Side-chain edits in a minibinder against ribosome-binding factor A

The target is bacterial ribosome-binding factor A.

Target sequence: MESKRATRVSNVVKEEISEILSRKVKDPRVKLVTITDVAMTPDLRLARVYFSFMGKGDEKDNVLKGLNSASGFIRRELGKRLGLRHIPDIVFEYDSSLEYASRIDRILREIT

Starting binder sequence: SKEEELRFYVEAYRILKKSQATFVRVIRNSEYAKRFRGMSPQEIKTTHFKELEEMLERAKEERRRAQ

Predicted starting complex, target first:
Amino acid sequence: MESKRATRVSNVVKEEISEILSRKVKDPRVKLVTITDVAMTPDLRLARVYFSFMGKGDEKDNVLKGLNSASGFIRRELGKRLGLRHIPDIVFEYDSSLEYASRIDRILREIT
Amino acid sequence: SKEEELRFYVEAYRILKKSQATFVRVIRNSEYAKRFRGMSPQEIKTTHFKELEEMLERAKEERRRAQ
């Protein structure tokens, strides 16, 4: 029973983490962060949380540091909201696909 | 061929804009599926975008040199 349950939980986790970041985390380093996707493991013990941000590329490490600094708080808030027996570990991962997409779209415009 | 590969990658990119589920299925059923074995949907997307950008940069440079 692999992906349907994990997919449903992933969608809920994405919404809840987005709200926690927006309303409860005051760290200025994460103010412009958008959660782009969440991928749960089938056993629901790990949430890979993909993010992007509006800013310069050299700010990525600073944003990641802010997210990692807040990760314990975010995990605890998530546990309260979901009522799960096991609160998933959270790993933040930069979604580099948006940077590639910008360059892809530019090149395609140039050669078509 | 390189040209056929680029065409497939561009078409898959356009499919992704409409549906990630369809894009993943198309990649996994393609002749390039081996490159993506064991990857999650997000990993497939990121890898595909990275490779497509590299292919396009090479194609753009080749056009510039031919002019």

All structures and binding effects described here come from computation, not from measurement.

The first variant, L56A in binder helix 4, is expected to hurt binding severely. The leucine lies against I104, I107 and L108, a nonpolar stretch of target helix, and with alanine the binder can no longer be placed reliably on the target. A methyl group is probably too short to cover this surface. The starting design remains the best design so far.

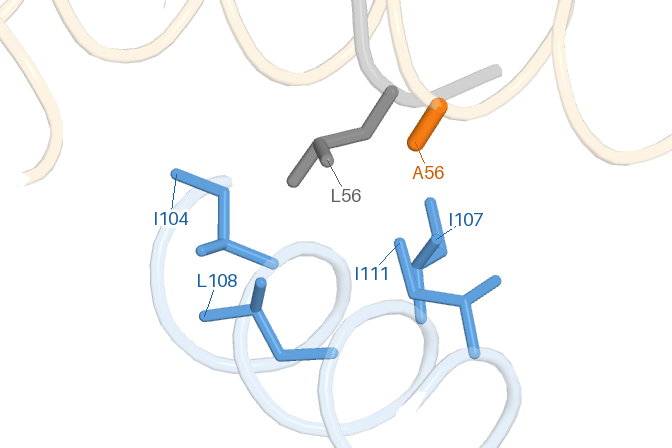
L56A overlaid on the earlier pose, with the old side chain in gray, the new one in orange and target I104, I107, L108 and I111 in blue. Here and below, any dashes link polar atoms that lie close in one sampled model; some don't hold up in repeat predictions, and the text doesn't count them.

E53F, one turn earlier in the same helix, is expected to make little difference. Glutamate rests against target Y100, R103 and I104 and forms a salt bridge with R103. Phenylalanine keeps these neighbors and reaches I107, but cannot pair with the charge. The added nonpolar contact may offset the lost salt bridge, and E53 stays.

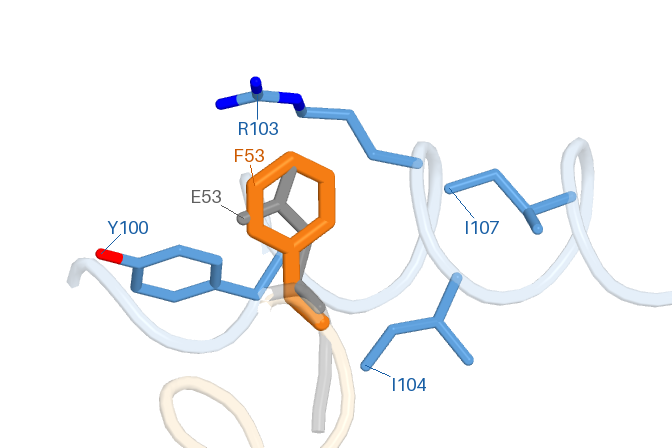
E53F beside target Y100, R103, I104 and I107.

In a binder loop, R37A is expected neither to help nor to hurt. Neither side chain makes lasting contact with the target. Elsewhere, binder R63 gains a hydrogen bond to the backbone of target E110 without evident benefit, and the edit is not kept.

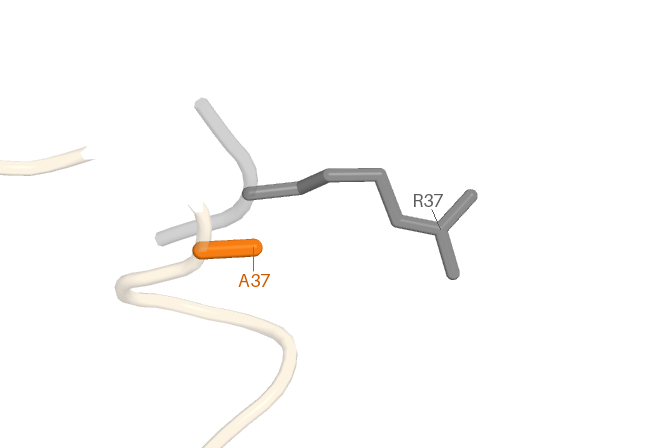
R37A, with no target residue near enough to be drawn.

The helix 4 edit F49W is expected to hurt. Tryptophan meets the same target residues as phenylalanine: S97, Y100, A101 and I104. Around it, binder K45 gains a hydrogen bond to target S97, while binder Y13 loses its close fit against target D105. The larger ring may crowd the site and shift its neighbors, and it is set aside.

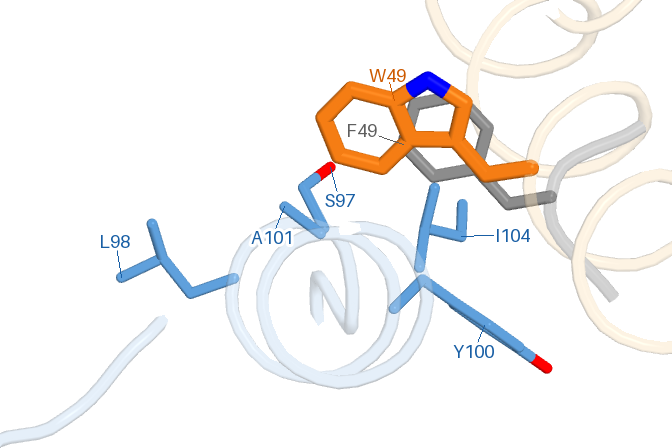
F49W among target S97, L98, Y100, A101 and I104.

K45S, also in helix 4, is expected to hurt greatly. Lysine leans against target S97, whereas the serine variant has no dependable bound arrangement. That modest contact hardly explains so large an effect, although a long, positive side chain may suit the acidic surroundings of target D95. Lysine is retained.

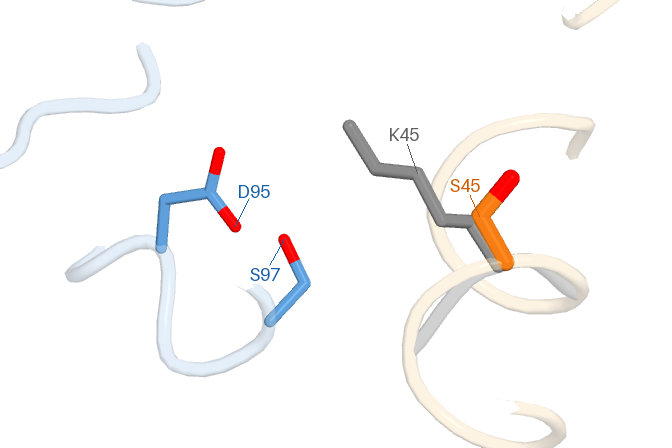
K45S overlaid on the earlier pose, near target D95 and S97.

Near the start of helix 4, Q42H is expected to help. Glutamine touches target Y50 and hydrogen-bonds to target D95; histidine lies against both, without the hydrogen bond in this model. Its flat, polar ring plausibly fits better between an aromatic residue and an acid. This variant becomes the best design so far.

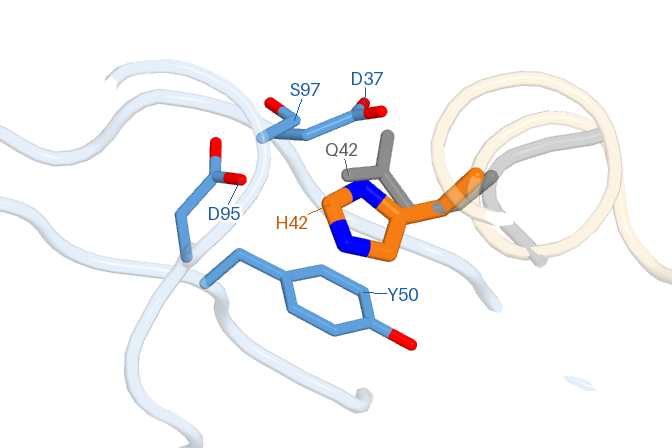
Q42H with target D37, Y50, D95 and S97.

Y13R, in binder helix 1, is expected to hurt. Tyrosine lies along target I104, D105 and L108 and hydrogen-bonds to D105 and the backbone of A101. Arginine replaces all of this with a salt bridge to D105, and binder V10 loses touch with target L108. A charge pair appears to be a poor substitute for a ring that both covers nonpolar surface and positions a hydroxyl group. Y13 stays.

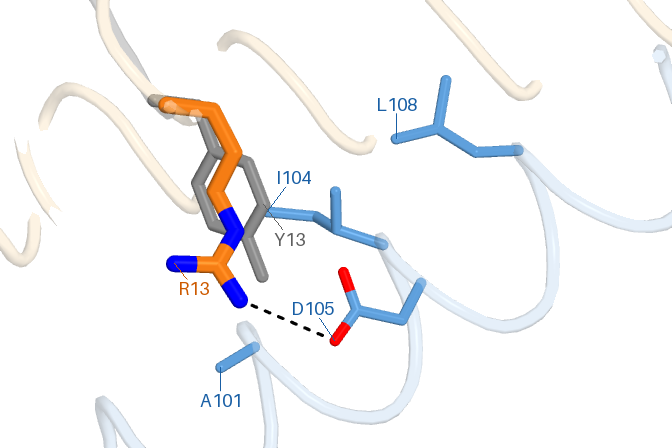
Y13R facing target A101, I104, D105 and L108.

A further edit at binder position 49, F49L, is expected to help. Leucine keeps the contacts with target S97, Y100 and I104 but gives up A101, and binder V10 loses its contact with target L108. These losses do not explain the gain. Since tryptophan fares worse than phenylalanine and leucine better, a smaller nonpolar group may let the helices settle together more comfortably. The best design so far now carries Q42H/F49L.

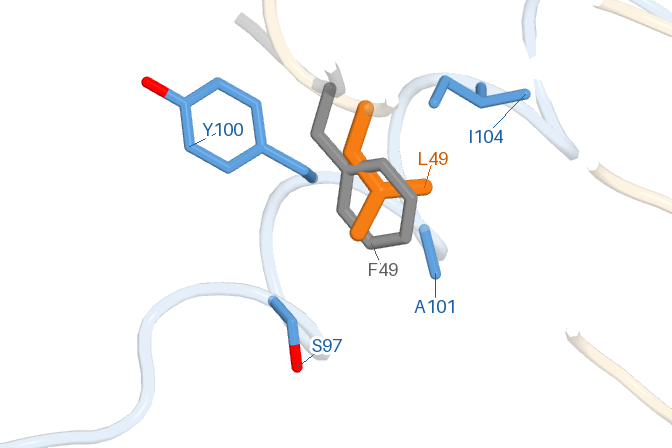
F49L among target S97, Y100, A101 and I104.

In the loop just before helix 4, S40N is expected to help. Serine only grazes target A39, while asparagine rests against it and hydrogen-bonds to target Y50. Binder H42 also gains a hydrogen bond to target D95, and binder T46 comes against target Y100. The longer amide seems to secure the loop on the target's strands and seat the adjoining helix. The edit is carried forward, giving S40N/Q42H/F49L.

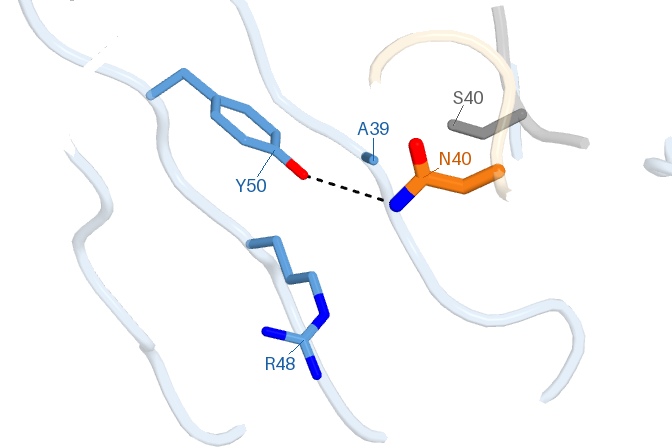
S40N beside target A39, R48 and Y50.

Little change is expected from R63L, near the far end of helix 4. Arginine hydrogen-bonds to the backbone of target I111, and leucine makes nonpolar contact with that residue instead. The interactions appear to be of similar worth at this edge of the interface, so the best design so far keeps arginine.

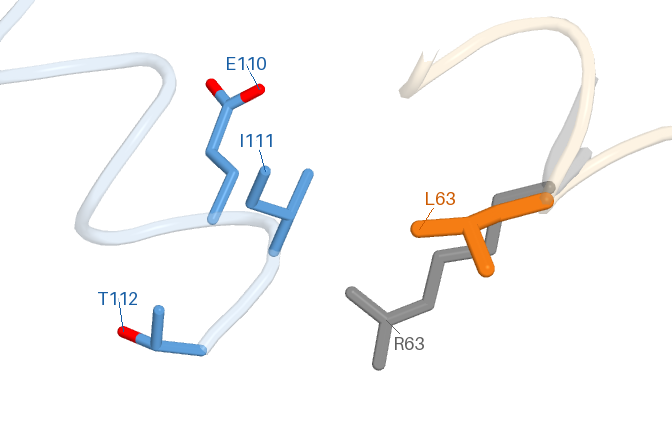
R63L near target E110, I111 and T112.

E5A, in helix 1, is expected to leave binding much as it is. Neither residue engages the target steadily. Binder P41 loses contact with target E2, and binder K60 is no longer close to the like charge of target R106; these changes may be minor or may cancel. The edit is not adopted.

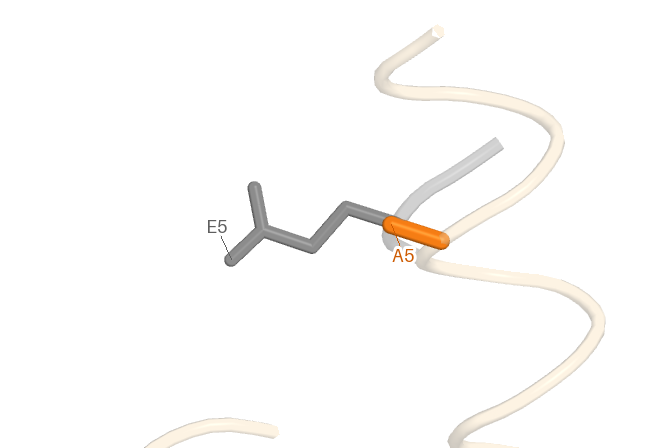
E5A, with no target residue within drawing range.

The helix 2 edit Q20L is expected to hurt. Glutamine only brushes target D37, and leucine makes no stable contact. The more telling losses are nearby: binder N40 leaves target A39, and binder H42 loses its close fit against target D37 and its hydrogen bond to target D95. Glutamine may support this polar cluster indirectly, and it is retained.

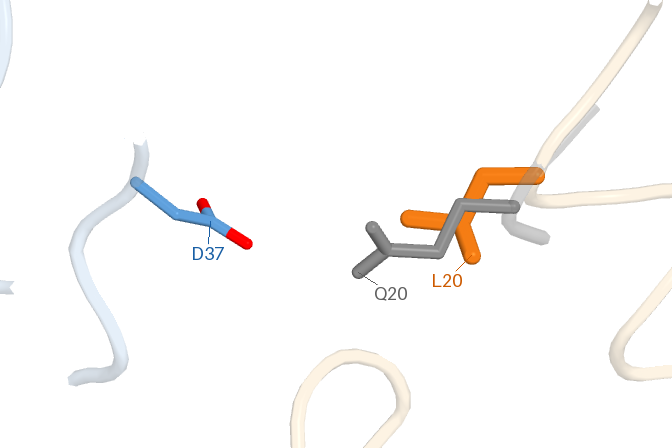
Q20L near target D37.

Back in the loop, N40M is expected to hurt. Methionine touches target E2, giving up the contact with target A39 and the hydrogen bond to target Y50. Binder H42 also loses its hydrogen bonds to target D37 and D95. Together with the serine result, this suggests that position 40 needs both adequate reach and a hydrogen-bonding tip. Asparagine stays.

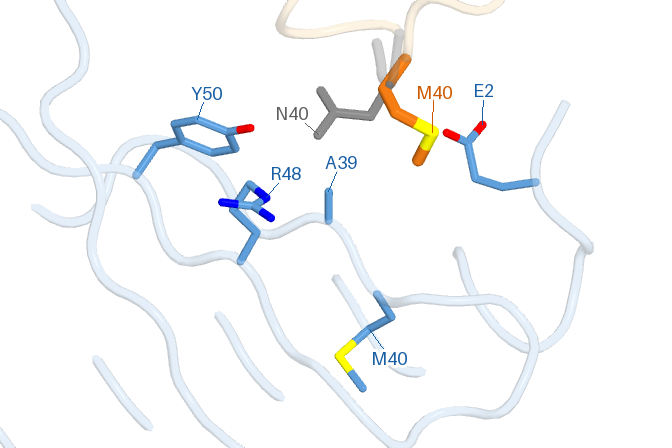
N40M with target E2, A39, M40, R48 and Y50.

T46S, which removes a methyl group in helix 4, is expected to hurt. Threonine sits against target Y100, whereas serine only skims target S97. The contacts of binder N40 with target A39 and of binder E53 with target R103 loosen, and the hydrogen bond from binder H42 to target D95 disappears. The branched side chain may help hold the helix in position, and serine is not adopted.

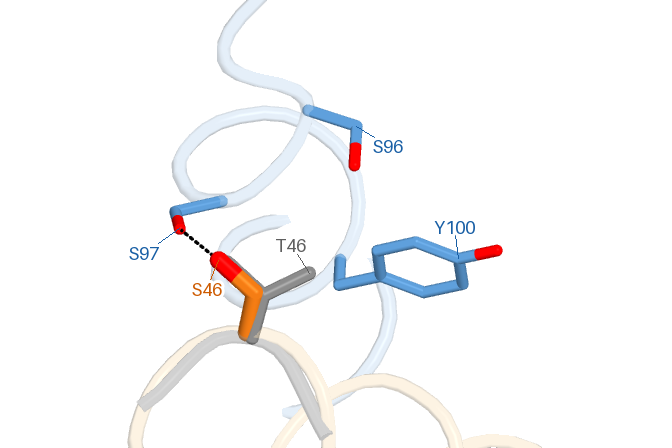
T46S beside target S96, S97 and Y100.

No appreciable effect is expected from E57L, further along helix 4. Glutamate and leucine both touch target I107, so the more hydrophobic side chain finds no new partner. The carbon portion of glutamate apparently suffices, and E57 remains.

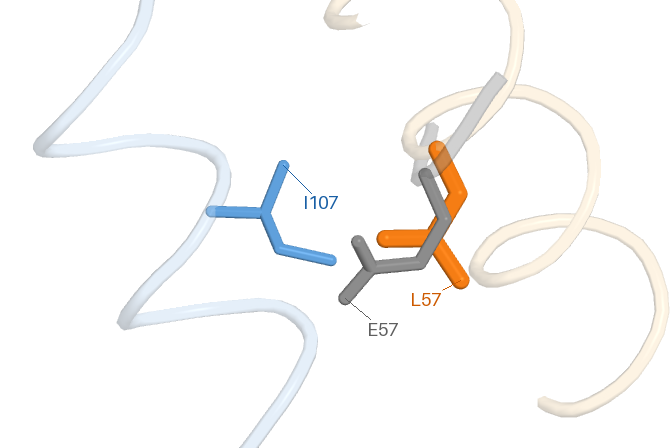
E57L next to target I107.

The variant R63M is expected to bind about as well as the best design so far. Like leucine at this position, methionine trades the backbone hydrogen bond to target I111 for nonpolar contact with it. Binder K60 also reaches I111, while binder P41 loses target E2. This end of helix 4 again seems tolerant, and arginine is kept.

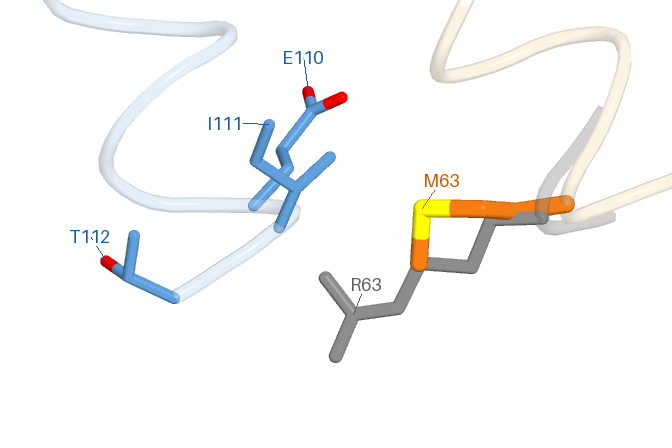
R63M near target E110, I111 and T112.

At the other end of that helix, H42F is expected to hurt badly. In the best design so far, histidine nestles among target D37, Y50 and D95 and hydrogen-bonds to both aspartates. Phenylalanine still touches Y50 and D95 but cannot make those bonds. Binder N40 and T46 lose target A39 and Y100, respectively, although binder V10 regains target L108. A ring alone appears insufficient beside these acids, which probably need polar partners such as histidine or glutamine. H42 stays.

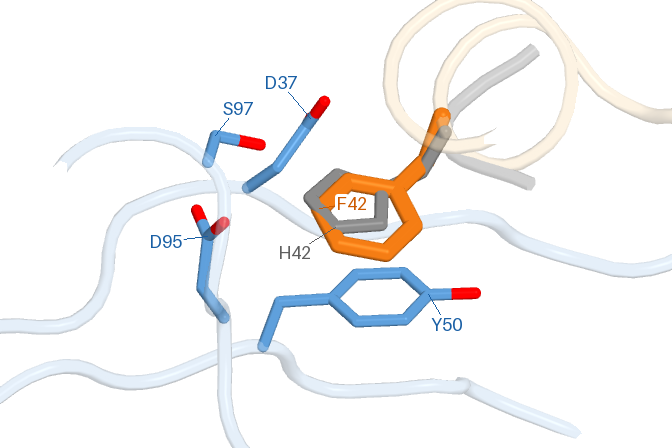
H42F with target D37, Y50, D95 and S97.

T46V, which swaps a hydroxyl for a methyl group in helix 4, is expected to be roughly neutral. Valine rests against target S97 instead of Y100, and binder P41 loses contact with target E2. Because valine is tolerated and serine is not, the branched shape probably matters more than the hydroxyl or the particular contact with Y100. Threonine is retained.

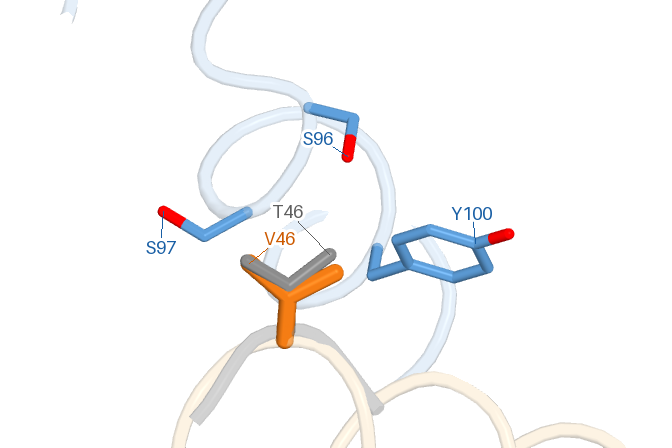
T46V beside target S96, S97 and Y100.

The best design overall carries S40N/Q42H/F49L. It is predicted to bind far better than the starting design, and its interface is modelled with confidence.

Final binder sequence: SKEEELRFYVEAYRILKKSQATFVRVIRNSEYAKRFRGMNPHEIKTTHLKELEEMLERAKEERRRAQ

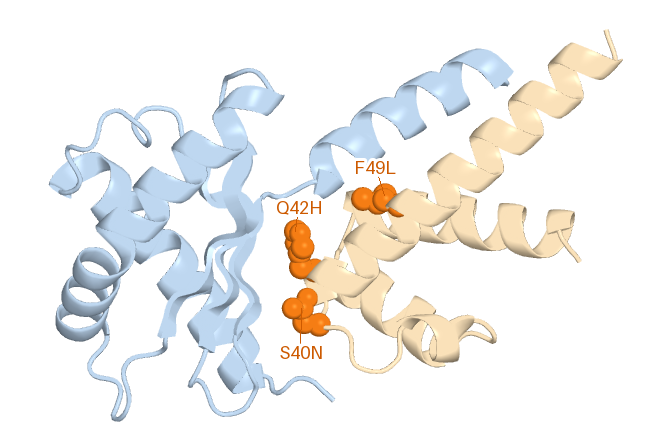
The final complex, with the target in pale blue, the binder in pale orange and the side chains changed by S40N/Q42H/F49L as orange spheres.

The predictions favor a binder that covers the target's helical face from Y100 to L108 with nonpolar side chains of suitable size. Binder position 56 needs more bulk than alanine offers, while position 49 prefers leucine to phenylalanine and does least well with tryptophan. From helix 1, binder Y13 adds a ring and a hydrogen-bonding hydroxyl, which an arginine salt bridge does not replace.

Around target D37, Y50 and D95, the predictions favor polar side chains that fit closely: asparagine at binder position 40 and histidine at 42, supported by glutamine at 20, lysine at 45 and a branched threonine or valine at 46. The edits to avoid here are nonpolar replacements at 20, 40 and 42, and shortening to serine at 45 or 46. Nonpolar replacements at binder positions 53, 57 and 63, like alanine at 5 and 37 away from the interface, are tolerated but bring no predicted gain.